# Mutating a nanobody against a Bacteroidota PepSY-like protein

The target was a beta-lactamase-inhibitor-like PepSY-like domain-containing protein from Bacteroidota.

Target sequence, possibly a single domain of the protein: MKKVFVAILISLFTLVSYSQEFDPRLEKHFGKDKLLYWQKNYPDSLGYYEFVIDNAFLIMDEKIVSARLGDEKVKEIEIPNFEDILCNHQLMDIFSLGIQIDPNRYQYIKIKDEPYYLYIKPGDYLWNKYQAGKNN

Starting nanobody, numbered sequentially along the chain rather than by an antibody scheme: QVQLVESGGGMVQPGGSLRLSCAASGFTFSDYEMSWVRRAPGKGPEWVSDINDDGSYTYYADSVKGRFTISRDNAKNTLYLQMNSLKPEDTALYYCVKHDVEGRILSLSWGQGTQVTVSS

This is the structural model for those sequences.
């Protein structure tokens, strides 16, 4: 009875986890096996990256940013079809663009041939916001 | 309706100090990043300082770093700028600025400004 009950629960949990669809952007970057491992063993790691991919960036008009930066050198990236991202932010995939989250510093990244910058929030800030939203 | 009301400006001699305040209403103040921006006579806007929503991160323009301190009191819905060692080039209209976010795009809401004049 006890062994059969445990085996049934493990099988049902495994089937649900295996059939679950992850965010395609996270699957592309981390792979499905890594996401399944996090889902089972480190759910806060999965939850954090689900939060980060949508919440780590803002789009800022260059006129706002240029008054601060002056001659300061910043990274520049190309974002194909950026106009589509302006209409639908879920098309943004900061990980596929090679953007790394700094644990304790905000970042400005120039978008090539566009009048915009990306404003990237620090990892420690994003972690704290994820944790706060999790309890609400 | 968003309202930002600056105060604490005035005339002061070089080397003096002033503390600016911005009373915020019409939104949940603790959810938003804030800035101080100044406009000197005959010049465009100059970004002075930023503070994030919980005050854990601040930024300062090089021209004011070490002399100015941004802070916020989220219980009182008030933004502050402590200005020390004031110079004539700090003479400007100082604006309290809210960082609005719609979707992923940041825009700005401005107060009316408070005048700071540094002269002997």
């Amino acid at each position: 009875m006890k062994k059969v009950f445990v085996a049934i629960l493990i099988s049902l949990f495994t089937l649900v986890s295996y059939s679950q669809e992850f965010d395609p952007r996270l699957e592309k970057h981390f792979g499905k096996d890594k996401l399944l491992y996090w889902q089972k063993n480190y759910p806060d790691s999965l939850g954090y990256y689900e939060f980060v991919i949508d919440n780590a960036f803002l789009i800022m008009d260059e006129k706002i940013v240029s008054a601060r930066l002056g001659d300061e050198k910043v990274k520049e990236i190309e974002i194909p079809n950026f106009e589509d991202i302006l209409c639908n932010h879920q098309l943004m995939d900061i990980f596929s663009l090679g953007i790394q989250i700094d644990p304790n510093r905000y970042q400005y990244i120039k978008i090539k041939d566009e009048p915009y910058y990306l404003y990237i929030k620090p990892g420690d800030y994003l972690w704290n916001k994820y944790q706060a939203g999790k309890n609400n | 309706q968003v309202q930002l009301v600056e105060s604490g400006g005035g005339m002061v001699q070089p080397g003096g100090s002033l503390r600016l305040s911005c009373a915020a209403s019409g939104f949940t103040f603790s959810d938003y990043e804030m800035s101080w921006v100044r406009r000197a006579p005959g010049k465009g806007p100059e970004w002075v300082s930023d503070i994030n929503d919980d005050g854990s991160y601040t930024y300062y323009a090089d021209s004011v770093k070490g002399r100015f301190t941004i802070s916020r009191d989220n219980a009182k819905n008030t933004l502050y700028l402590q200005m020390n060692s004031l110079k004539p080039e700090d003479t400007a209209l100082y604006y309290c600025v809210k960082h609005d976010v719609e979707g992923r795009i940041l825009s700005l809401s401005w107060g009316q400004g408070t005048q700071v004049t540094v002269s002997s």

Nothing was measured in the lab: the structures and the effect of each mutation all came from computational prediction.

## Trial 1: positions 59 and 104

The nanobody received Y to W at position 59, in CDR2, and R to M at position 104, in CDR3. Y59 had rested against target R68. R104 had hydrogen bonded to the backbone of target D54 and F57, lain against F57 and H89, and paired its main chain with that of target I59.

The modelled interaction became much weaker, and the starting design was kept. The variant could not be placed reliably on the target. Methionine cannot replace arginine's side-chain hydrogen bonds and tryptophan needs more room than tyrosine, so either mutation could have been responsible.

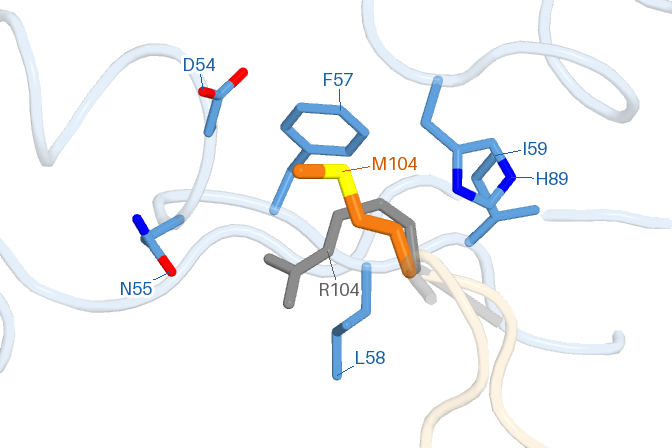
R to M at binder position 104, with the old side chain in gray, the new one in orange, and target D54, N55, F57, L58, I59 and H89 in blue. In every panel, a dashed line is a polar contact in that particular model; a bond that most other predictions lack is treated as absent in the text.

## Trial 2: position 59

Y to Q at position 59 exchanged the ring lying on target R68 for a flexible amide.

This was expected to reduce affinity and was not kept. No dependable binding arrangement emerged, but the loss suggested that the starting design drew some support from the tyrosine's contact with that arginine.

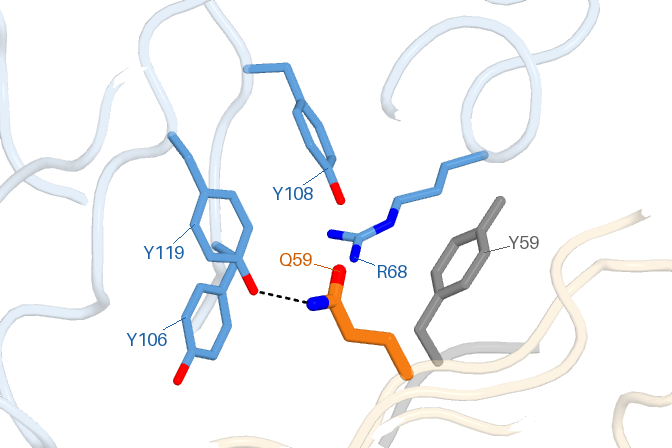
Y to Q at binder position 59, with target R68, Y106, Y108 and Y119.

## Trial 3: position 59

Y to I at position 59 put a branched hydrocarbon in place of the same tyrosine beside target R68.

The result was a large predicted loss against the starting design, which stayed in place. The binder's position was again uncertain. Isoleucine is short and offers neither an aromatic face nor a polar tip, so it probably had little means of engaging the arginine.

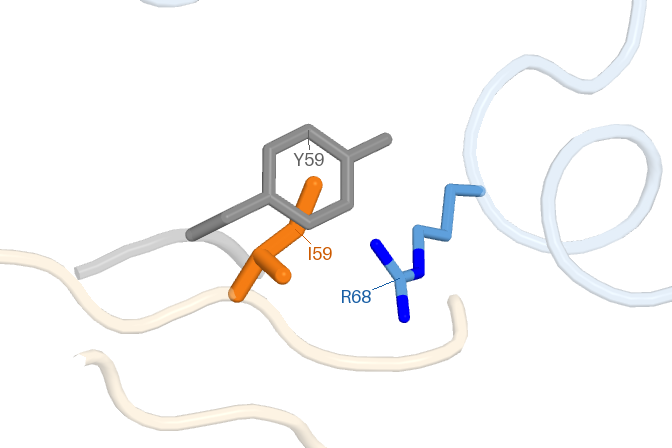
Y to I at binder position 59, with target R68.

## Trial 4: positions 33 and 57

E to M at position 33, in CDR1, was combined with Y to F at position 57, in CDR2. E33 had touched target Y119 and hydrogen bonded to it, while Y57 had leaned on target Y106.

The pair underperformed the starting design in silico and was dropped. M33 contacted target Y106 and Y119, and F57 spread across target N104, Y106 and P122, so touching more residues did not mean a better design. Losing the glutamate's polar end or the tyrosine's hydroxyl may have mattered, but the two effects could not be separated.

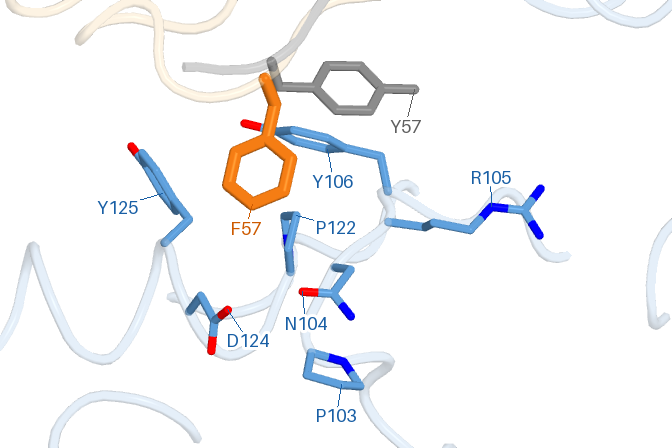
Y to F at binder position 57, with target residues including N104, Y106 and P122.

## Trial 5: position 99

H to W at position 99 enlarged a CDR3 residue that had made no consistent contact with the target.

The modelled interaction got stronger, and this became the best design so far. W99 reached target L58, R68 and Y119. Elsewhere, binder I105 settled against target I59, while binder E33 lost its hydrogen bond to target Y119. The indole probably filled space that histidine had left open, presenting a broad surface suited to a leucine, an aromatic ring and an arginine side chain.

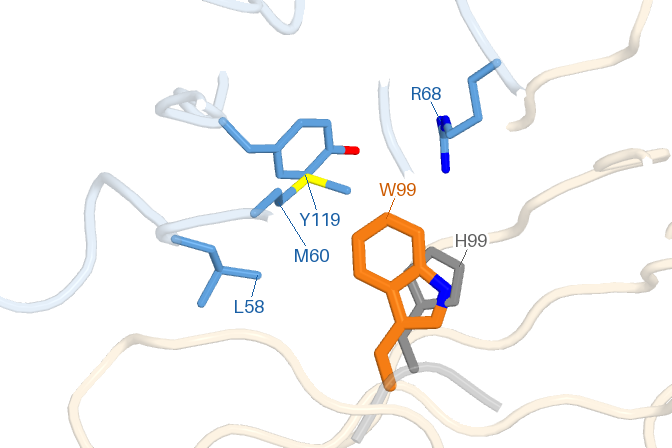
H to W at binder position 99, with target L58, M60, R68 and Y119.

## Trial 6: position 99

W to Q at position 99 replaced the indole that now touched target L58, R68 and Y119.

The mutation was predicted to be strongly deleterious, so W99 stayed. There was no trustworthy complex to inspect. With both histidine and glutamine faring worse than tryptophan, the site appeared to favor a large, mostly nonpolar side chain over a smaller hydrogen-bonding one.

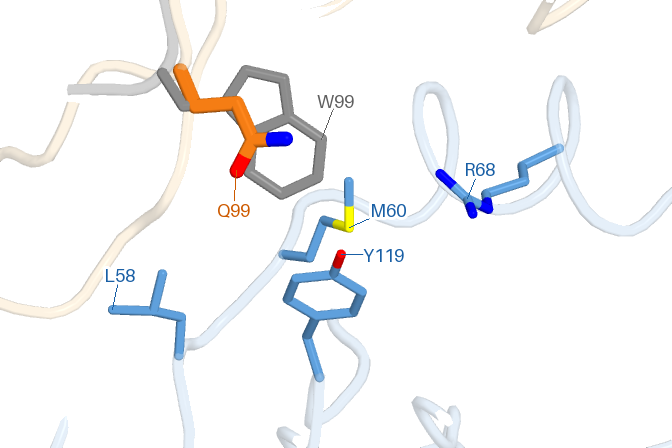
W to Q at binder position 99, with target L58, M60, R68 and Y119.

## Trial 7: position 53

D to L at position 53 removed a negative charge from CDR2. The aspartate had formed a salt bridge with target K129 and had sat against target Y125, hydrogen bonding to it.

Predicted affinity fell far below that of the best design so far, and D53 was retained. The variant had no well-defined placement. Leucine can neither pair with a lysine's charge nor accept a hydrogen bond through its side chain, which likely explained the loss.

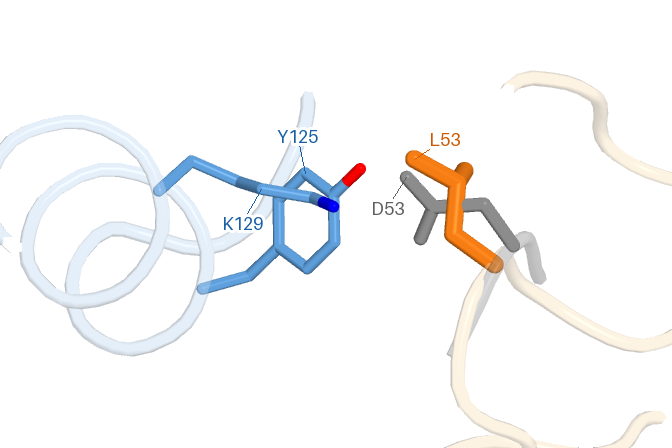
D to L at binder position 53, laid onto the earlier design's pose, with target Y125 and K129.

## Trial 8: positions 50 and 57

Two CDR2 mutations came together, D to Q at position 50 and Y to M at position 57. D50 had made a salt bridge with target R68, and Y57 had contacted target Y106.

The combination gave a predicted loss and was set aside. Q50 hydrogen bonded to target R68 and Y119, and M57 touched target N104 and Y106. Binder E33 regained its hydrogen bond and packing with target Y119, while target R68 gained contact with binder Y59 and lost it with W99. Neutral hydrogen bonds may have been a poor substitute for the salt bridge, although removing the ring at position 57 could equally have contributed.

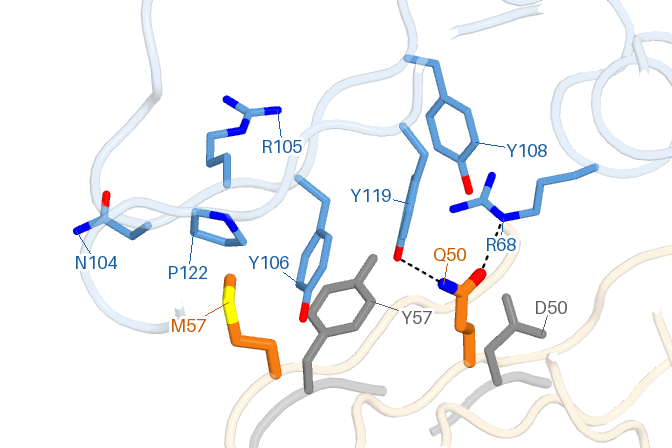
D to Q at binder position 50 and Y to M at position 57, with target residues including R68, N104, Y106 and Y119.

## Trial 9: position 106

L to F at position 106 introduced an aromatic ring into CDR3. The leucine had lain against target M60, with its backbone hydrogen bonded to that of target I59.

This variant underperformed by a wide margin in silico and was discarded. F106 touched target I59, M60 and I64, but its backbone hydrogen bond was gone. Binder R104 also lost its bond to the backbone of target D54, and binder I105 came away from target I59. The bulkier ring seemed to have pried this stretch of CDR3 off the target strand.

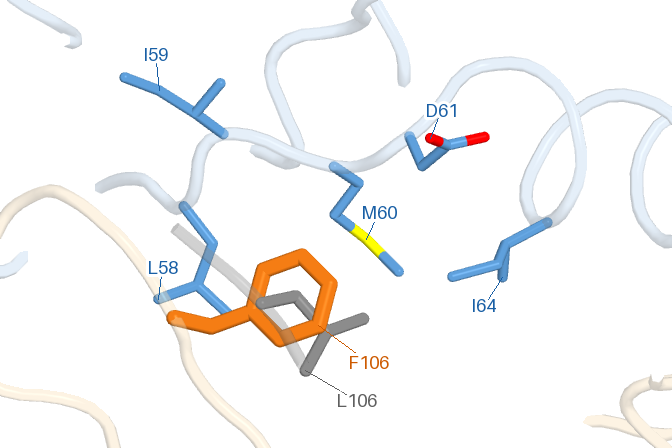
L to F at binder position 106, with target L58, I59, M60, D61 and I64.

## Trial 10: position 106

L to V at position 106 shortened the same leucine, which contacted target M60 and shared a backbone hydrogen bond with target I59.

The predicted gain was large, and V106 joined W99 in the best design so far. Valine preserved both interactions and added contact with target L58, which binder W99 no longer touched. Binder Y57 also picked up target N104 and P122. Valine's compact, beta-branched shape favors an extended backbone, so it plausibly let CDR3 sit more neatly along the target strand than leucine or phenylalanine did.

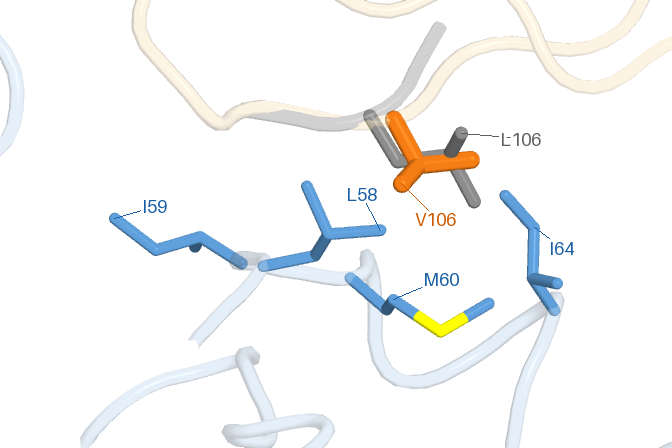
L to V at binder position 106, with target L58, I59, M60 and I64.

## Trial 11: position 57

Y to H at position 57 placed a smaller, more polar ring where tyrosine had covered target N104, Y106 and P122.

The mutation was predicted to be neutral, and Y57 was kept. H57 still met target Y106 and P122, but gave up N104 and hydrogen bonded to target D124. The new polar interaction may have roughly offset the reduced packing.

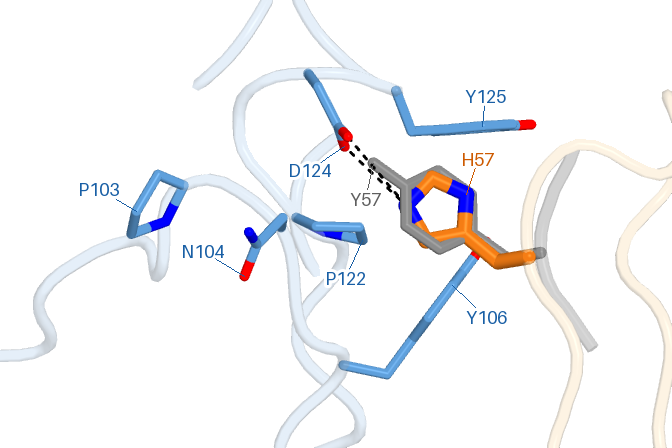
Y to H at binder position 57, with target residues including N104, Y106, P122 and D124.

## Trial 12: positions 53 and 57

D to N at position 53 was paired with Y to I at position 57. D53 had held its hydrogen bond to target Y125 and its salt bridge with K129, and Y57 had rested on target N104, Y106 and P122.

Together they were expected to reduce affinity sharply, and neither was carried forward. The complex was too uncertain for contacts to be assigned. Asparagine keeps aspartate's shape without its charge, so a missing salt bridge would fit with trial 7, but the simultaneous loss of the ring at position 57 left the cause open.

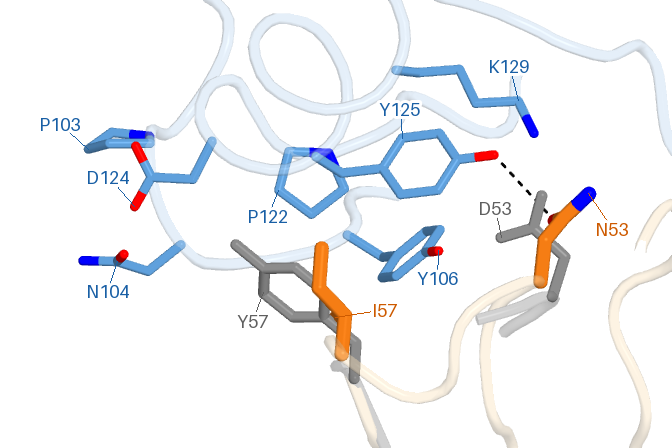
D to N at binder position 53 and Y to I at position 57, with target residues including N104, Y106, P122, Y125 and K129.

## Trial 13: position 104

R to Y at position 104 exchanged a charged CDR3 side chain for an aromatic one. The arginine had hydrogen bonded to the backbone of target D54, N55 and F57, touched F57 and H89, and paired its main chain with target I59. It had also sat near the like charge of target K121.

The modelled interaction was essentially unchanged, and R104 remained. Y104 retained the bonds to the backbone of target D54 and I59 and lay against D54, F57, I59 and H89. Broader packing and relief from charge repulsion may have compensated for the hydrogen bonds it gave up.

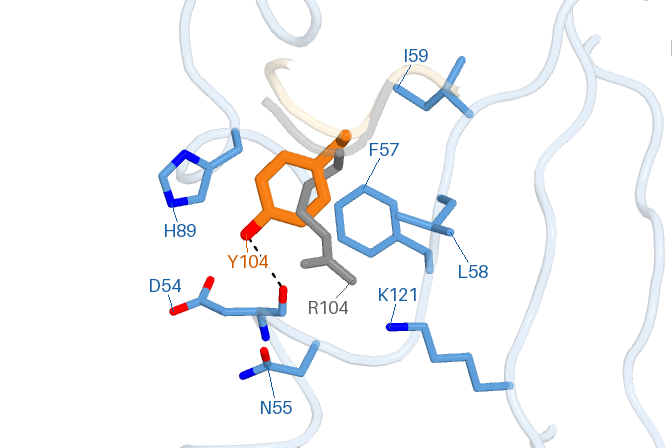
R to Y at binder position 104, with target residues including D54, N55, F57, I59, H89 and K121.

## Trial 14: positions 33 and 59

E to D at position 33 came with Y to Q at position 59. By this stage E33 rested on target Y119 without a hydrogen bond, and Y59 only grazed target R68.

The pair outperformed the best design so far in silico, and both mutations were adopted. D33 made only slight contact with target Y119, while Q59 hydrogen bonded to the backbone of target R68. Binder W99 recovered target L58, R104 gained packing against target N55, and Y57 withdrew from target N104 and P122.

The same glutamine had brought a predicted loss in trial 2. With W99 and V106 present, the loosely engaged tyrosine may have become easier to replace, but D33 could also have supplied the benefit, so neither mutation could be credited alone.

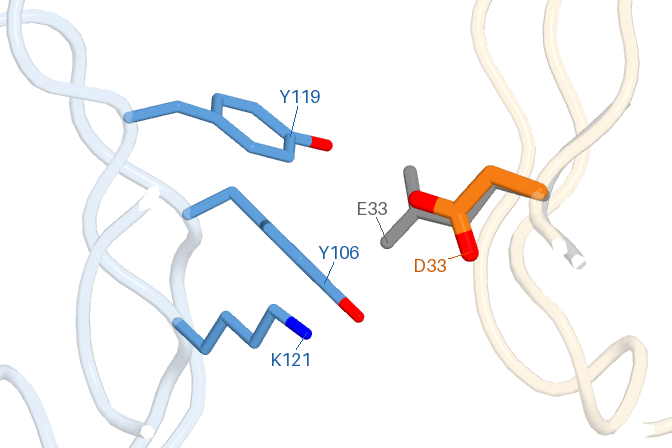
E to D at binder position 33, with target Y106, Y119 and K121.

## Trial 15: position 53

D to L at position 53 was tried in this updated background, where the aspartate still engaged target Y125 and formed its salt bridge with K129.

The modelled interaction got far weaker, and the mutation was rejected. L53 merely brushed target K129. Binder N52 lost its hydrogen bond to target Y106 and moved against Y125, and binder Y57 lost target Y106 as well. In the framework, P45 gained contact with target A67, and W47 traded packing on that residue for a backbone hydrogen bond. These shifts suggested that D53 helped to position the whole CDR2 loop.

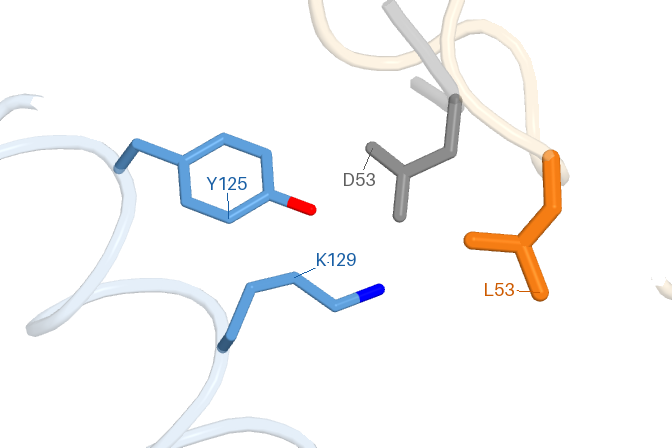
D to L at binder position 53, with target Y125 and K129.

## The final design and what the target wants

The best design overall came from trial 14 and represented a large predicted gain over the start. It carried E to D at position 33, Y to Q at position 59, H to W at position 99 and L to V at position 106.

Final sequence: QVQLVESGGGMVQPGGSLRLSCAASGFTFSDYDMSWVRRAPGKGPEWVSDINDDGSYTQYADSVKGRFTISRDNAKNTLYLQMNSLKPEDTALYYCVKWDVEGRIVSLSWGQGTQVTVSS

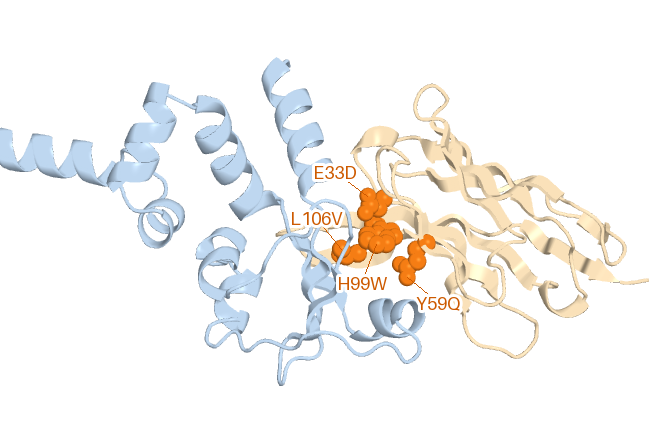
The final complex, with the target in pale blue, the binder in pale orange, and the side chains that differ from the start as orange spheres.

The predictions favored a CDR3 running along the target strand from F57 to M60, with binder positions 104 and 106 making backbone hydrogen bonds to target I59. Position 106 did best with compact valine, and position 99 with a large aromatic covering target L58, M60 and Y119. Position 104 accepted arginine or tyrosine, both able to pack while donating a hydrogen bond to the target backbone. Binder V101, I105 and L108 added hydrophobic contacts, though they were never varied.

In CDR2, the predictions favored aspartate at position 53, facing target Y125 and K129, and a tyrosine or histidine ring at position 57 against target Y106. Binder W47, D50 and Q59 surrounded target R68 with packing, a salt bridge and a hydrogen bond to its backbone. The evidence there was thinner, since W47 was never changed, D50 was changed only in a pair, and Q59 was favored only alongside D33 in the later background.

The clearest things to avoid, according to the predictions, were a hydrophobic replacement for D53, a small polar residue at position 99, a bulky ring at position 106 and, at least in the starting background, isoleucine at position 59.